The target was a CENP-V/GFA domain-containing protein from Herpotrichiellaceae, possibly a single domain of it, with this sequence: MSDDVINSPTSPTVKPKSKSYEGSCHCGRVRFTMKLSPPVEDGPVTSCNCSICAINGYLMVYPLESNITWLSGFDELTTYTFGKEKIAHSFCSTCGTSIGGKSTDPNFFADNRALNVRTLKGVDVDALRLRKVDGRNAEIKLPSDAPRKLSR

The starting design was a 93-residue helical minibinder: QSLFEQIEDIAELLQFLVQGNFLKYPLYKKIKKEVEKGKQDAEFYEKVKETLEEFLKDFKAEAKKQGEGGISKYEKDLAKQARRILRKIKRLQ

The two are predicted to dock like this:
């Protein structure tokens, strides 16, 4: 058994570096910047197999909302909910680009927003480290059993 | 830096795991809740120990699945910090 060395350099735990990204839908109506720590290229990016993620091709990161700046088009996003309506999924009303998702519950994951990494400029999606997540088995419901809503 | 302050630091740093992996949110929320209570009693240290042990178990499973190159430096550094904190908690008990 070894003890910690009293004089060993104990780095304070280092906050990861951050990087800023510009993102947009295909038509350019929705534009934003996102600061993420660690950068998209350095950390894992979530690849979830649940129905809406699979159909939309989402690759997700979850920045803090305070680290996103909406340059245009935020008020014009169409949102979609289904099932238990826990996540409001947003897409460009003009070109249909899937932007991301937001918790509808102010007491659950409310400080973050999911953003689709495919909307980020200058990110080589094929080089990303993907972390596969089994959302299908966590809560699988066919949409036909539940209300569907579109808004804004 | 006191042990409680080290626990506060790791609790804050766990949020950055959440930004790349939504499923880490319950782990982060659990330790943050205990820190926000501010009581440094035996129950506090037991709950922190359980949470960090869960984190390390998940870290090992993910490292095995992804291979060494699939785990970020940040994740590795945080695991080292968790192990140090666990050793200190065990000395108190």
């Amino acid at each position: 058994m070894s003890d910690d060395v009293i004089n060993s350099p104990t780095s304070p735990t280092v906050k990861p570096k951050s990087k800023s990204y510009e993102g947009s839908c295909h038509c350019g109506r929705v534009r934003f910047t996102m600061k993420l720590s660690p950068p998209v290229e350095d950390g894992p990016v979530t690849s979830c197999n649940c129905s809406i993620c699979a159909i939309n091709g989402y690759l997700m990161v979850y920045p803090l909302e305070s680290n996103i700046t909406w340059l245009s088009g935020f008020d014009e996003l169409t949102t979609y909910t289904f099932g238990k309506e826990k996540i409001a999924h947003s897409f460009c009303s003009t070109c249909g680009t899937s932007i991301g998702g937001k918790s509808t519950d102010p007491n659950f994951f409310a400080d973050n927003r999911a953003l689709n990494v495919r909307t980020l400029k200058g990110v080589d999606v094929d080089a990303l480290r993907l972390r596969k997540v089994d959302g299908r088995n966590a809560e699988i419901k066919l949409p036909s059993d539940a209300p569907r809503k579109l808004s804004r | 830096q006191s042990l409680f302050e080290q626990i506060e630091d790791i609790a804050e740093l766990l949020q950055f795991l959440v930004q790349g992996n939504f499923l880490k949110y319950p782990l982060y929320k659990k330790i943050k809740k205990e820190v926000e209570k501010g009581k440094q009693d035996a129950e506090f240290y037991e709950k922190v120990k359980e949470t960090l042990e869960e984190f390390l178990k998940d870290f090992k499973a993910e490292a095995k699945k992804q291979g060494e190159g699939g785990i970020s430096k940040y994740e590795k550094d945080l695991a080292k910090q968790a192990r140090r904190i666990l050793r200190k908690i065990k000395r108190l008990q």

The site was made largely of target loops. The binder's first two helices met an aromatic patch formed by the target's Tyr62, Phe108 and Phe109. Its third and fourth helices and the loop between them reached the target's Arg129 and Arg131, while the first and fourth also lay along the target's Thr13 to Pro16. Nothing was tested at the bench, and all structures and binding effects here are model predictions. Each mutant was built from, and compared with, the best design so far, called the incumbent.

The first replacement was Phe22 to Met in the binder's second helix, where the ring had rested against the target's Tyr62 and Phe109. It was predicted to improve binding, and the mutant became the incumbent. Methionine kept both partners and reached the target's Phe108, while the binder's Asp77 and Gln81 made new hydrogen bonds with the target's Thr13. A flexible hydrophobic chain may have fitted among the rings more easily than another rigid ring.

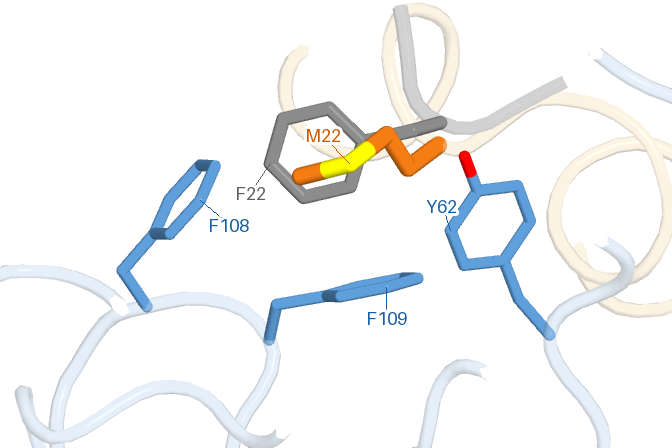
Phe22 to Met beside the target's Tyr62, Phe108 and Phe109, with the old side chain gray, the new one orange and target residues blue. The close-ups each come from a single predicted structure, whose polar contacts are dashed; the text follows the consensus of the predictions, so the two can differ.

The next mutant combined Val18 to Ala, Glu75 to Leu and Leu78 to Met. Val18 had touched the target's Phe109, Glu75 had formed a salt bridge with its Arg131, and Leu78 had grazed its Thr13. The mutant was far less likely to bind, by the model, and was dropped. No reliable complex emerged. Shrinking a hydrophobic contact and removing a charge pair were both plausible causes.

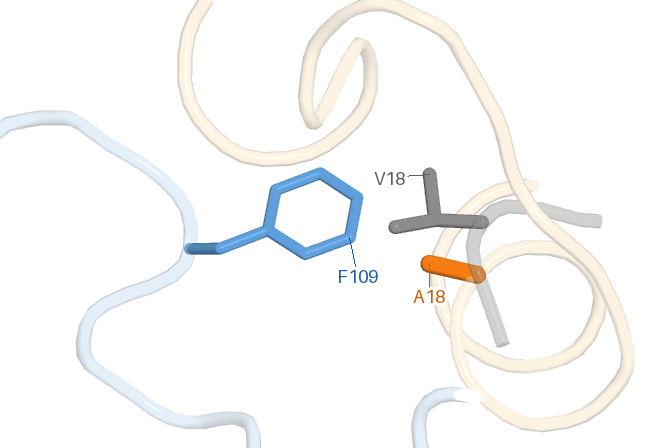
Val18 to Ala beside the target's Phe109.

Met22 to Leu and Tyr25 to Val changed residues lying against the target's aromatic patch, and came with Glu75 to His at the salt bridge to its Arg131. The set was computed to be highly unfavorable and was not kept. Leu22 lay against the target's Pro44 and Arg131 instead, and Val25 and His75 found no lasting partners. The binder's Asn21 and Gln66 gained contacts, but its Leu23, Gly69 and Asp77 lost theirs. Giving up ring packing and the charge pair together may have unseated the binder.

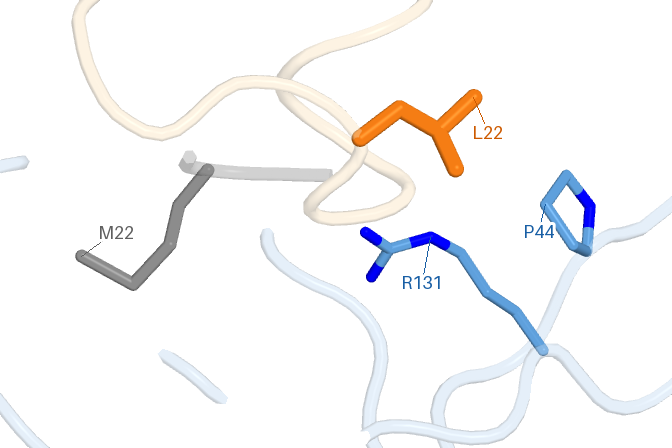
Met22 to Leu near the target's Pro44 and Arg131, with the old binder overlaid on the new pose.

Gln19 to Gly was paired with Lys32 to Leu. Gln19 had lain against the target's Tyr62 and Pro63 and shared a backbone hydrogen bond with that tyrosine, whereas Lys32 had no regular partner. This mutant underperformed badly in silico, leaving the incumbent in place. The model could not position it with confidence. Glycine removes side-chain packing and loosens helices, so position 19 was the likelier source, although it was not isolated.

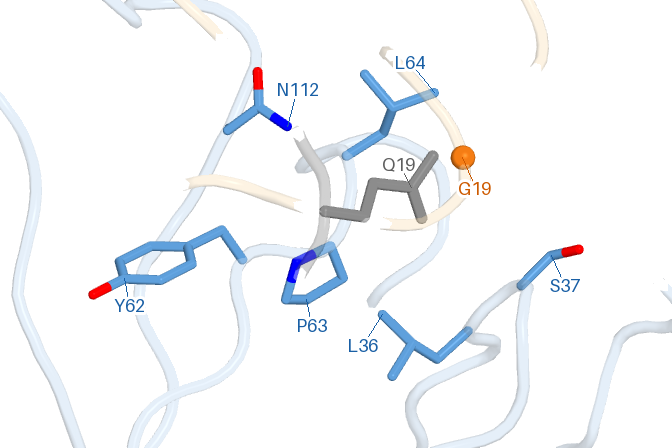
Gln19 to Gly, overlaid on the earlier pose near the target's Tyr62, Pro63 and Leu64.

Lys29 to Arg and Gln66 to Lys came next. Lys29 had hydrogen-bonded to the backbone of the target's Asn107, and Gln66 had leaned on its Arg131. The pair was predicted to be very harmful and was discarded. There was no dependable structure to inspect, but a lysine beside that arginine could have introduced repulsion.

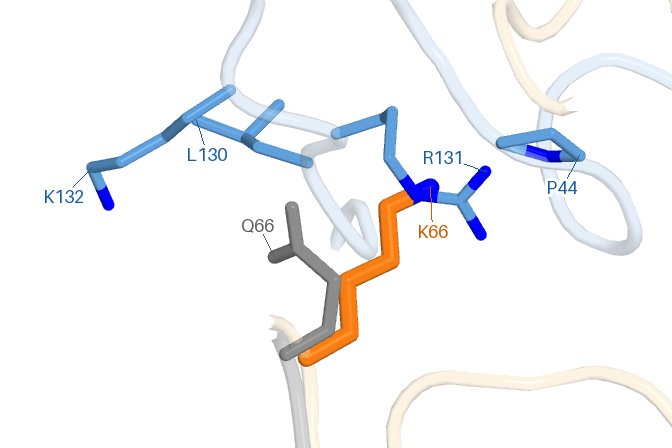
Gln66 to Lys, overlaid on the earlier pose near the target's Arg131 and Lys132.

Glu75 to Arg, made alone, reversed the charge that had paired with the target's Arg131. It was predicted to impair binding severely and was rejected. The binder no longer had a credible placement, probably because an attraction had become a repulsion between like charges.

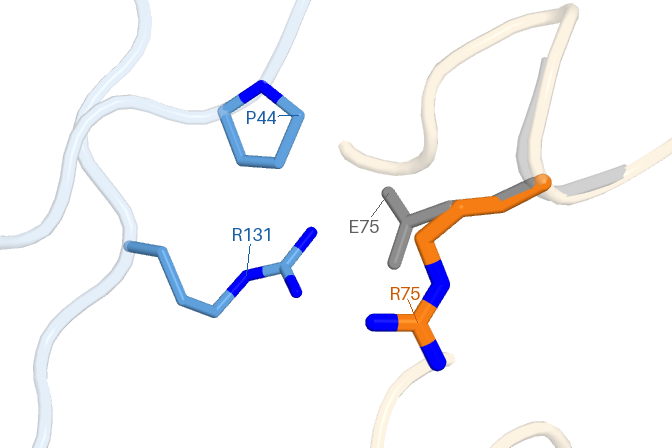
Glu75 to Arg, overlaid on the earlier pose near the target's Pro44 and Arg131.

Another mutant joined Gln19 to Tyr with Gly69 to Trp and Gly70 to Trp. Gln19 had sat against the target's Tyr62 and Pro63, and the loop glycines had made backbone hydrogen bonds to its Arg129 and Arg131, respectively. By the model, binding became much less likely, so the incumbent stayed. No trustworthy arrangement was found. The large rings may have crowded places where the binder's backbone approached the target closely.

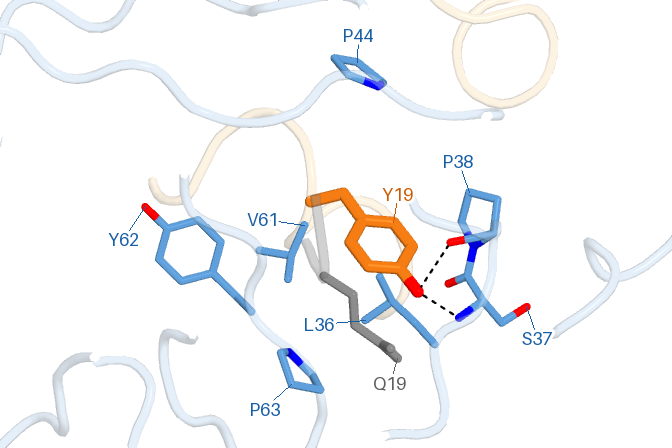
Gln19 to Tyr among the target's Leu36, Ser37, Tyr62 and Pro63.

Gln19 to Asp was then tried with Gln81 to Met, altering both the contact with the target's Tyr62 and Pro63 and the side chain hydrogen-bonded to its Thr13. The combination was computed to be strongly unfavorable and was set aside. The complex was too uncertain to read. Aspartate is short and charged, and methionine is a poor hydrogen-bond partner, so either could have contributed.

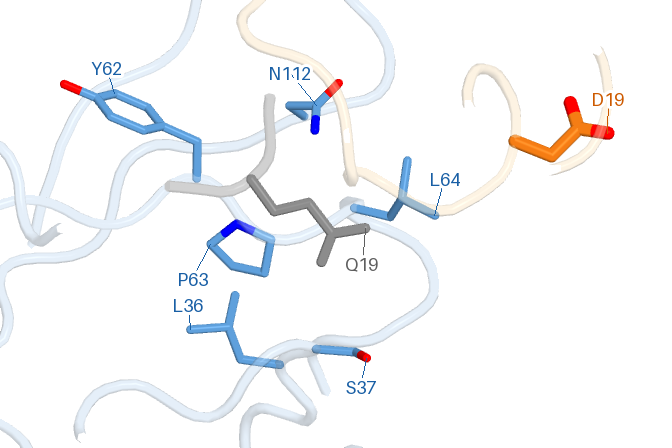
Gln19 to Asp, overlaid on the earlier pose near the target's Tyr62, Pro63 and Leu64.

Tyr25 to Lys, Lys29 to Arg and Glu75 to Asp were made together. The old residues had engaged the target's Phe108 and Phe109, its Asn107 backbone, and its Arg131, respectively. In silico the mutant underperformed by a wide margin and went no further. It had no settled binding mode. Lysine may have suited the aromatic patch poorly, and aspartate, though still acidic, may have fallen short of the arginine.

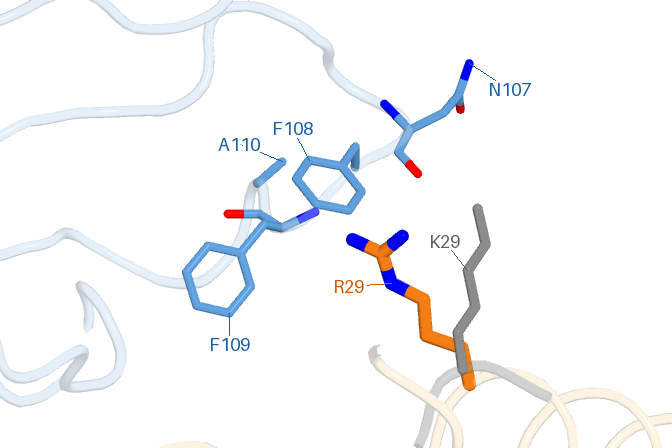
Lys29 to Arg, overlaid on the earlier pose near the target's Asn107, Phe108 and Phe109.

Glu62 to Asp and Gly70 to Val both concerned the target's Arg131, which Glu62 had met through packing and a salt bridge, and Gly70 through a backbone hydrogen bond. The pair was predicted to be helpful, and this mutant became the incumbent. Asp62 kept the salt bridge and Val70 settled against the target's Pro44. The earlier backbone bonds from binder positions 69 and 70 disappeared, but the binder's Asn21 reached the target's Arg131 and its Gln66 engaged the target's Lys132. A compact hydrophobic group on the proline may have helped, though the replacements were not separated.

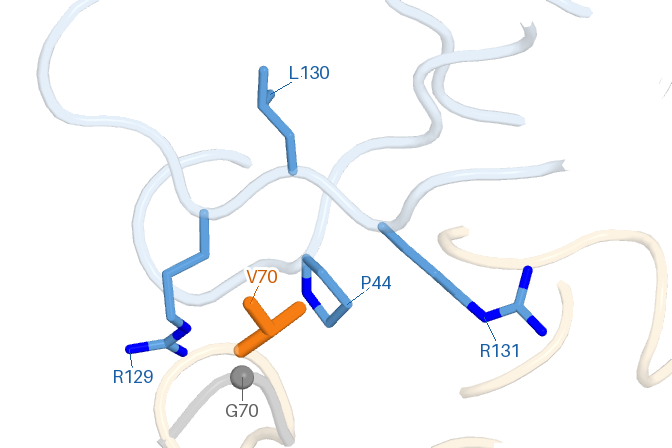
Gly70 to Val beside the target's Pro44, Arg129 and Arg131.

Gly20 to Gln, Lys29 to Arg and Gln81 to Glu followed. Gly20 had made a backbone hydrogen bond to the target's Thr46, Lys29 now only brushed its Asn107, and Gln81 had hydrogen-bonded to its Thr13. The mutant outperformed the incumbent in silico and succeeded it. Gln20 lay against the target's Pro38, Glu81 met its Pro12, and Arg29 just reached its Asp145. The binder's Tyr74 also gained the target's Pro38, and its Gly69 regained the bond to the target's Arg129. Added packing on prolines was a plausible reason, with no single replacement earning the credit. Arg29's presence here suggested that its companions had caused the earlier losses.

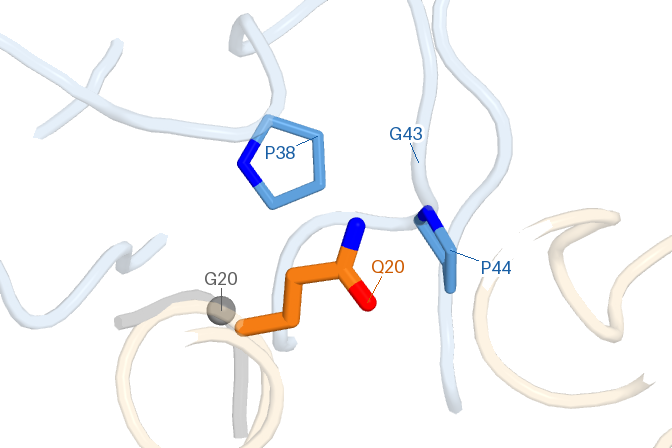
Gly20 to Gln beside the target's Pro38, Gly43 and Pro44.

Phe16 to Val shrank a side chain that had covered the target's Lys15, Pro16 and Ser37. It was predicted to be harmless but brought no clear gain, so phenylalanine stayed. Valine kept the lysine and proline but lost the serine, and the binder's Tyr74 left the target's Pro38. A smaller hydrophobic group was apparently sufficient.

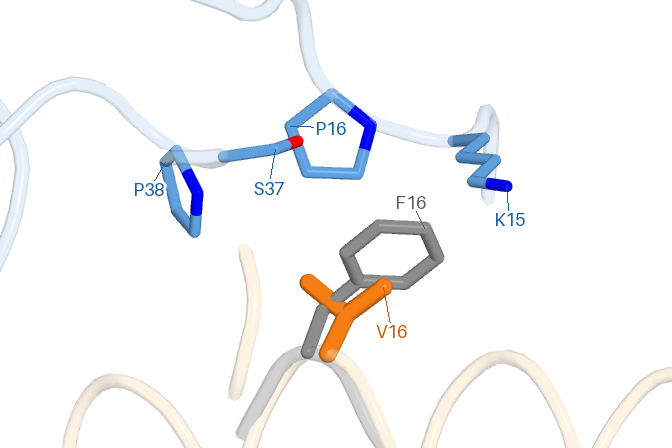
Phe16 to Val beside the target's Lys15, Pro16 and Ser37.

Ile10 to Leu changed a first-helix residue with no persistent target contact. The replacement was predicted to impair binding greatly and was rejected. Leucine also stayed clear of the target, yet the binder moved, its Gln19 losing the target's Pro63 and its Gly69 the target's Arg129. Direct contacts did not explain this; altered packing among the binder's helices might have.

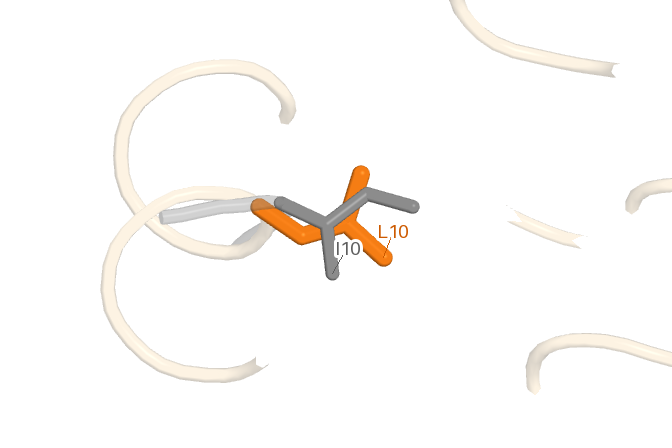
Ile10 to Leu, with the old binder overlaid on the new pose and no target residue close enough to draw.

Lys30 to Leu, in the second helix, likewise replaced a residue without a stable target partner. It was computed to be unfavorable and was not adopted. Leucine found no partner either, while the binder's Gln20 gained contacts with the target's Pro38 and Gly43. The contacts left the loss unexplained.

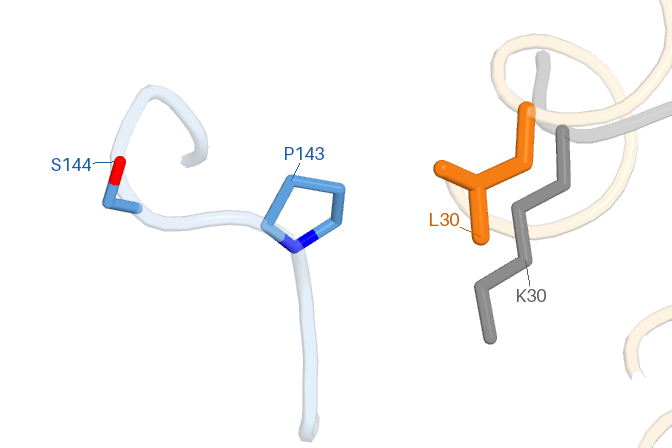
Lys30 to Leu near the target's Pro143 and Ser144.

Leu23 to Phe enlarged a residue that had only skimmed the target's Val133. The mutant was about as likely to bind, by the model, and the incumbent was retained. The ring lay against the target's Val133, Ala138 and Ile140, so there seemed to be room for it, but the added hydrophobic contact brought no evident advantage.

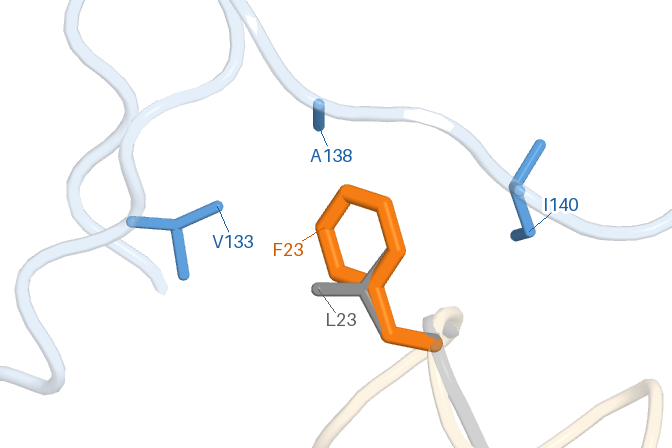
Leu23 to Phe beside the target's Val133, Ala138 and Ile140.

Met22 to Phe, Arg29 to Lys and Val70 to Gly restored starting residues. Met22 had touched the target's Tyr62 and Phe109, Arg29 had grazed its Asp145, and Val70 had covered its Pro44. The reversal was predicted to be very harmful and was dropped. The model offered no convincing complex. This fitted a role for Met22 or Val70, and hinted that the remaining replacements depended on those undone.

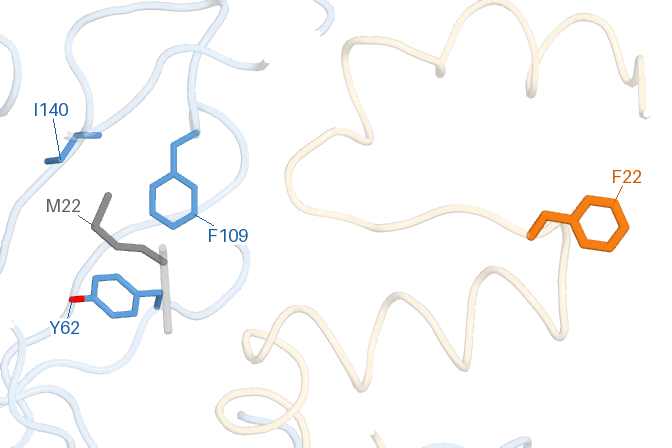
Met22 to Phe, overlaid on the earlier pose near the target's Tyr62, Phe109 and Ile140.

Lys30 to Leu was also combined with Ser72 to Trp and Lys80 to Ser. Neither lysine had held the target, and Ser72 had lightly touched its Asp42, Gly43, Pro44 and Arg129. The mutant underperformed heavily in silico and was not kept. Trp72 pressed against the target's Pro38 and Pro44, the binder was displaced, and its Asn21 lost the target's Arg131. Leu30 and Ser80 remained unengaged. The bulky ring may have forced the movement, although Leu30 had already been computed to be unfavorable alone.

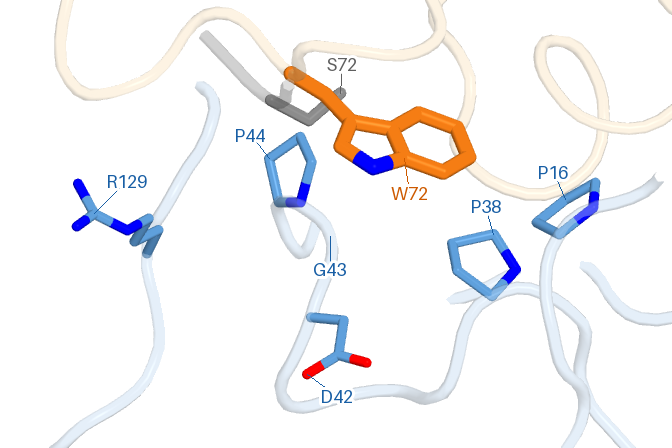
Ser72 to Trp among the target's Pro38, Asp42, Pro44 and Arg129.

The best design overall carried Gln20, Met22, Arg29, Asp62, Val70 and Glu81. It had a confidently modelled interface and was far more likely to bind than the start, by the model. Its sequence was: QSLFEQIEDIAELLQFLVQQNMLKYPLYRKIKKEVEKGKQDAEFYEKVKETLEEFLKDFKADAKKQGEGVISKYEKDLAKEARRILRKIKRLQ

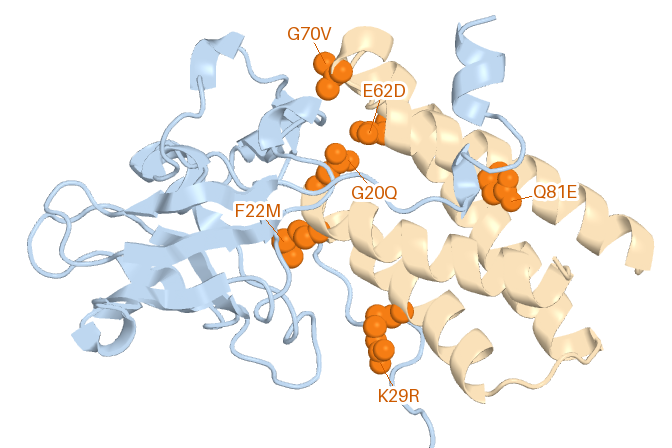
The final complex, with the target pale blue, the binder pale orange and side chains that differ from the start as orange spheres.

The predictions favored hydrophobic cover for the target's Tyr62, Phe108 and Phe109, supplied by the binder's Val18, Met22 and Tyr25, with Met22 the only improvement isolated. They favored keeping the binder's Gln19 against the target's Tyr62 and Pro63, although its alternatives always came with other replacements. At the target's Arg131 they favored acidic partners, the binder's Asp62 and Glu75. The better combinations also placed the binder's Val70 on the target's Pro44, its Gln20 and Tyr74 on the target's Pro38, and its Glu81 on the target's Pro12.

Binder position 16 tolerated a smaller hydrophobic side chain and position 23 a larger one. The predictions argued against positive charge facing the target's Arg131 and, less directly, against tryptophan in the binder's loop at 69, 70 or 72. They also favored retaining the binder's Ile10 and Lys30, where leucine was computed to be unfavorable even without a steady hold on the target.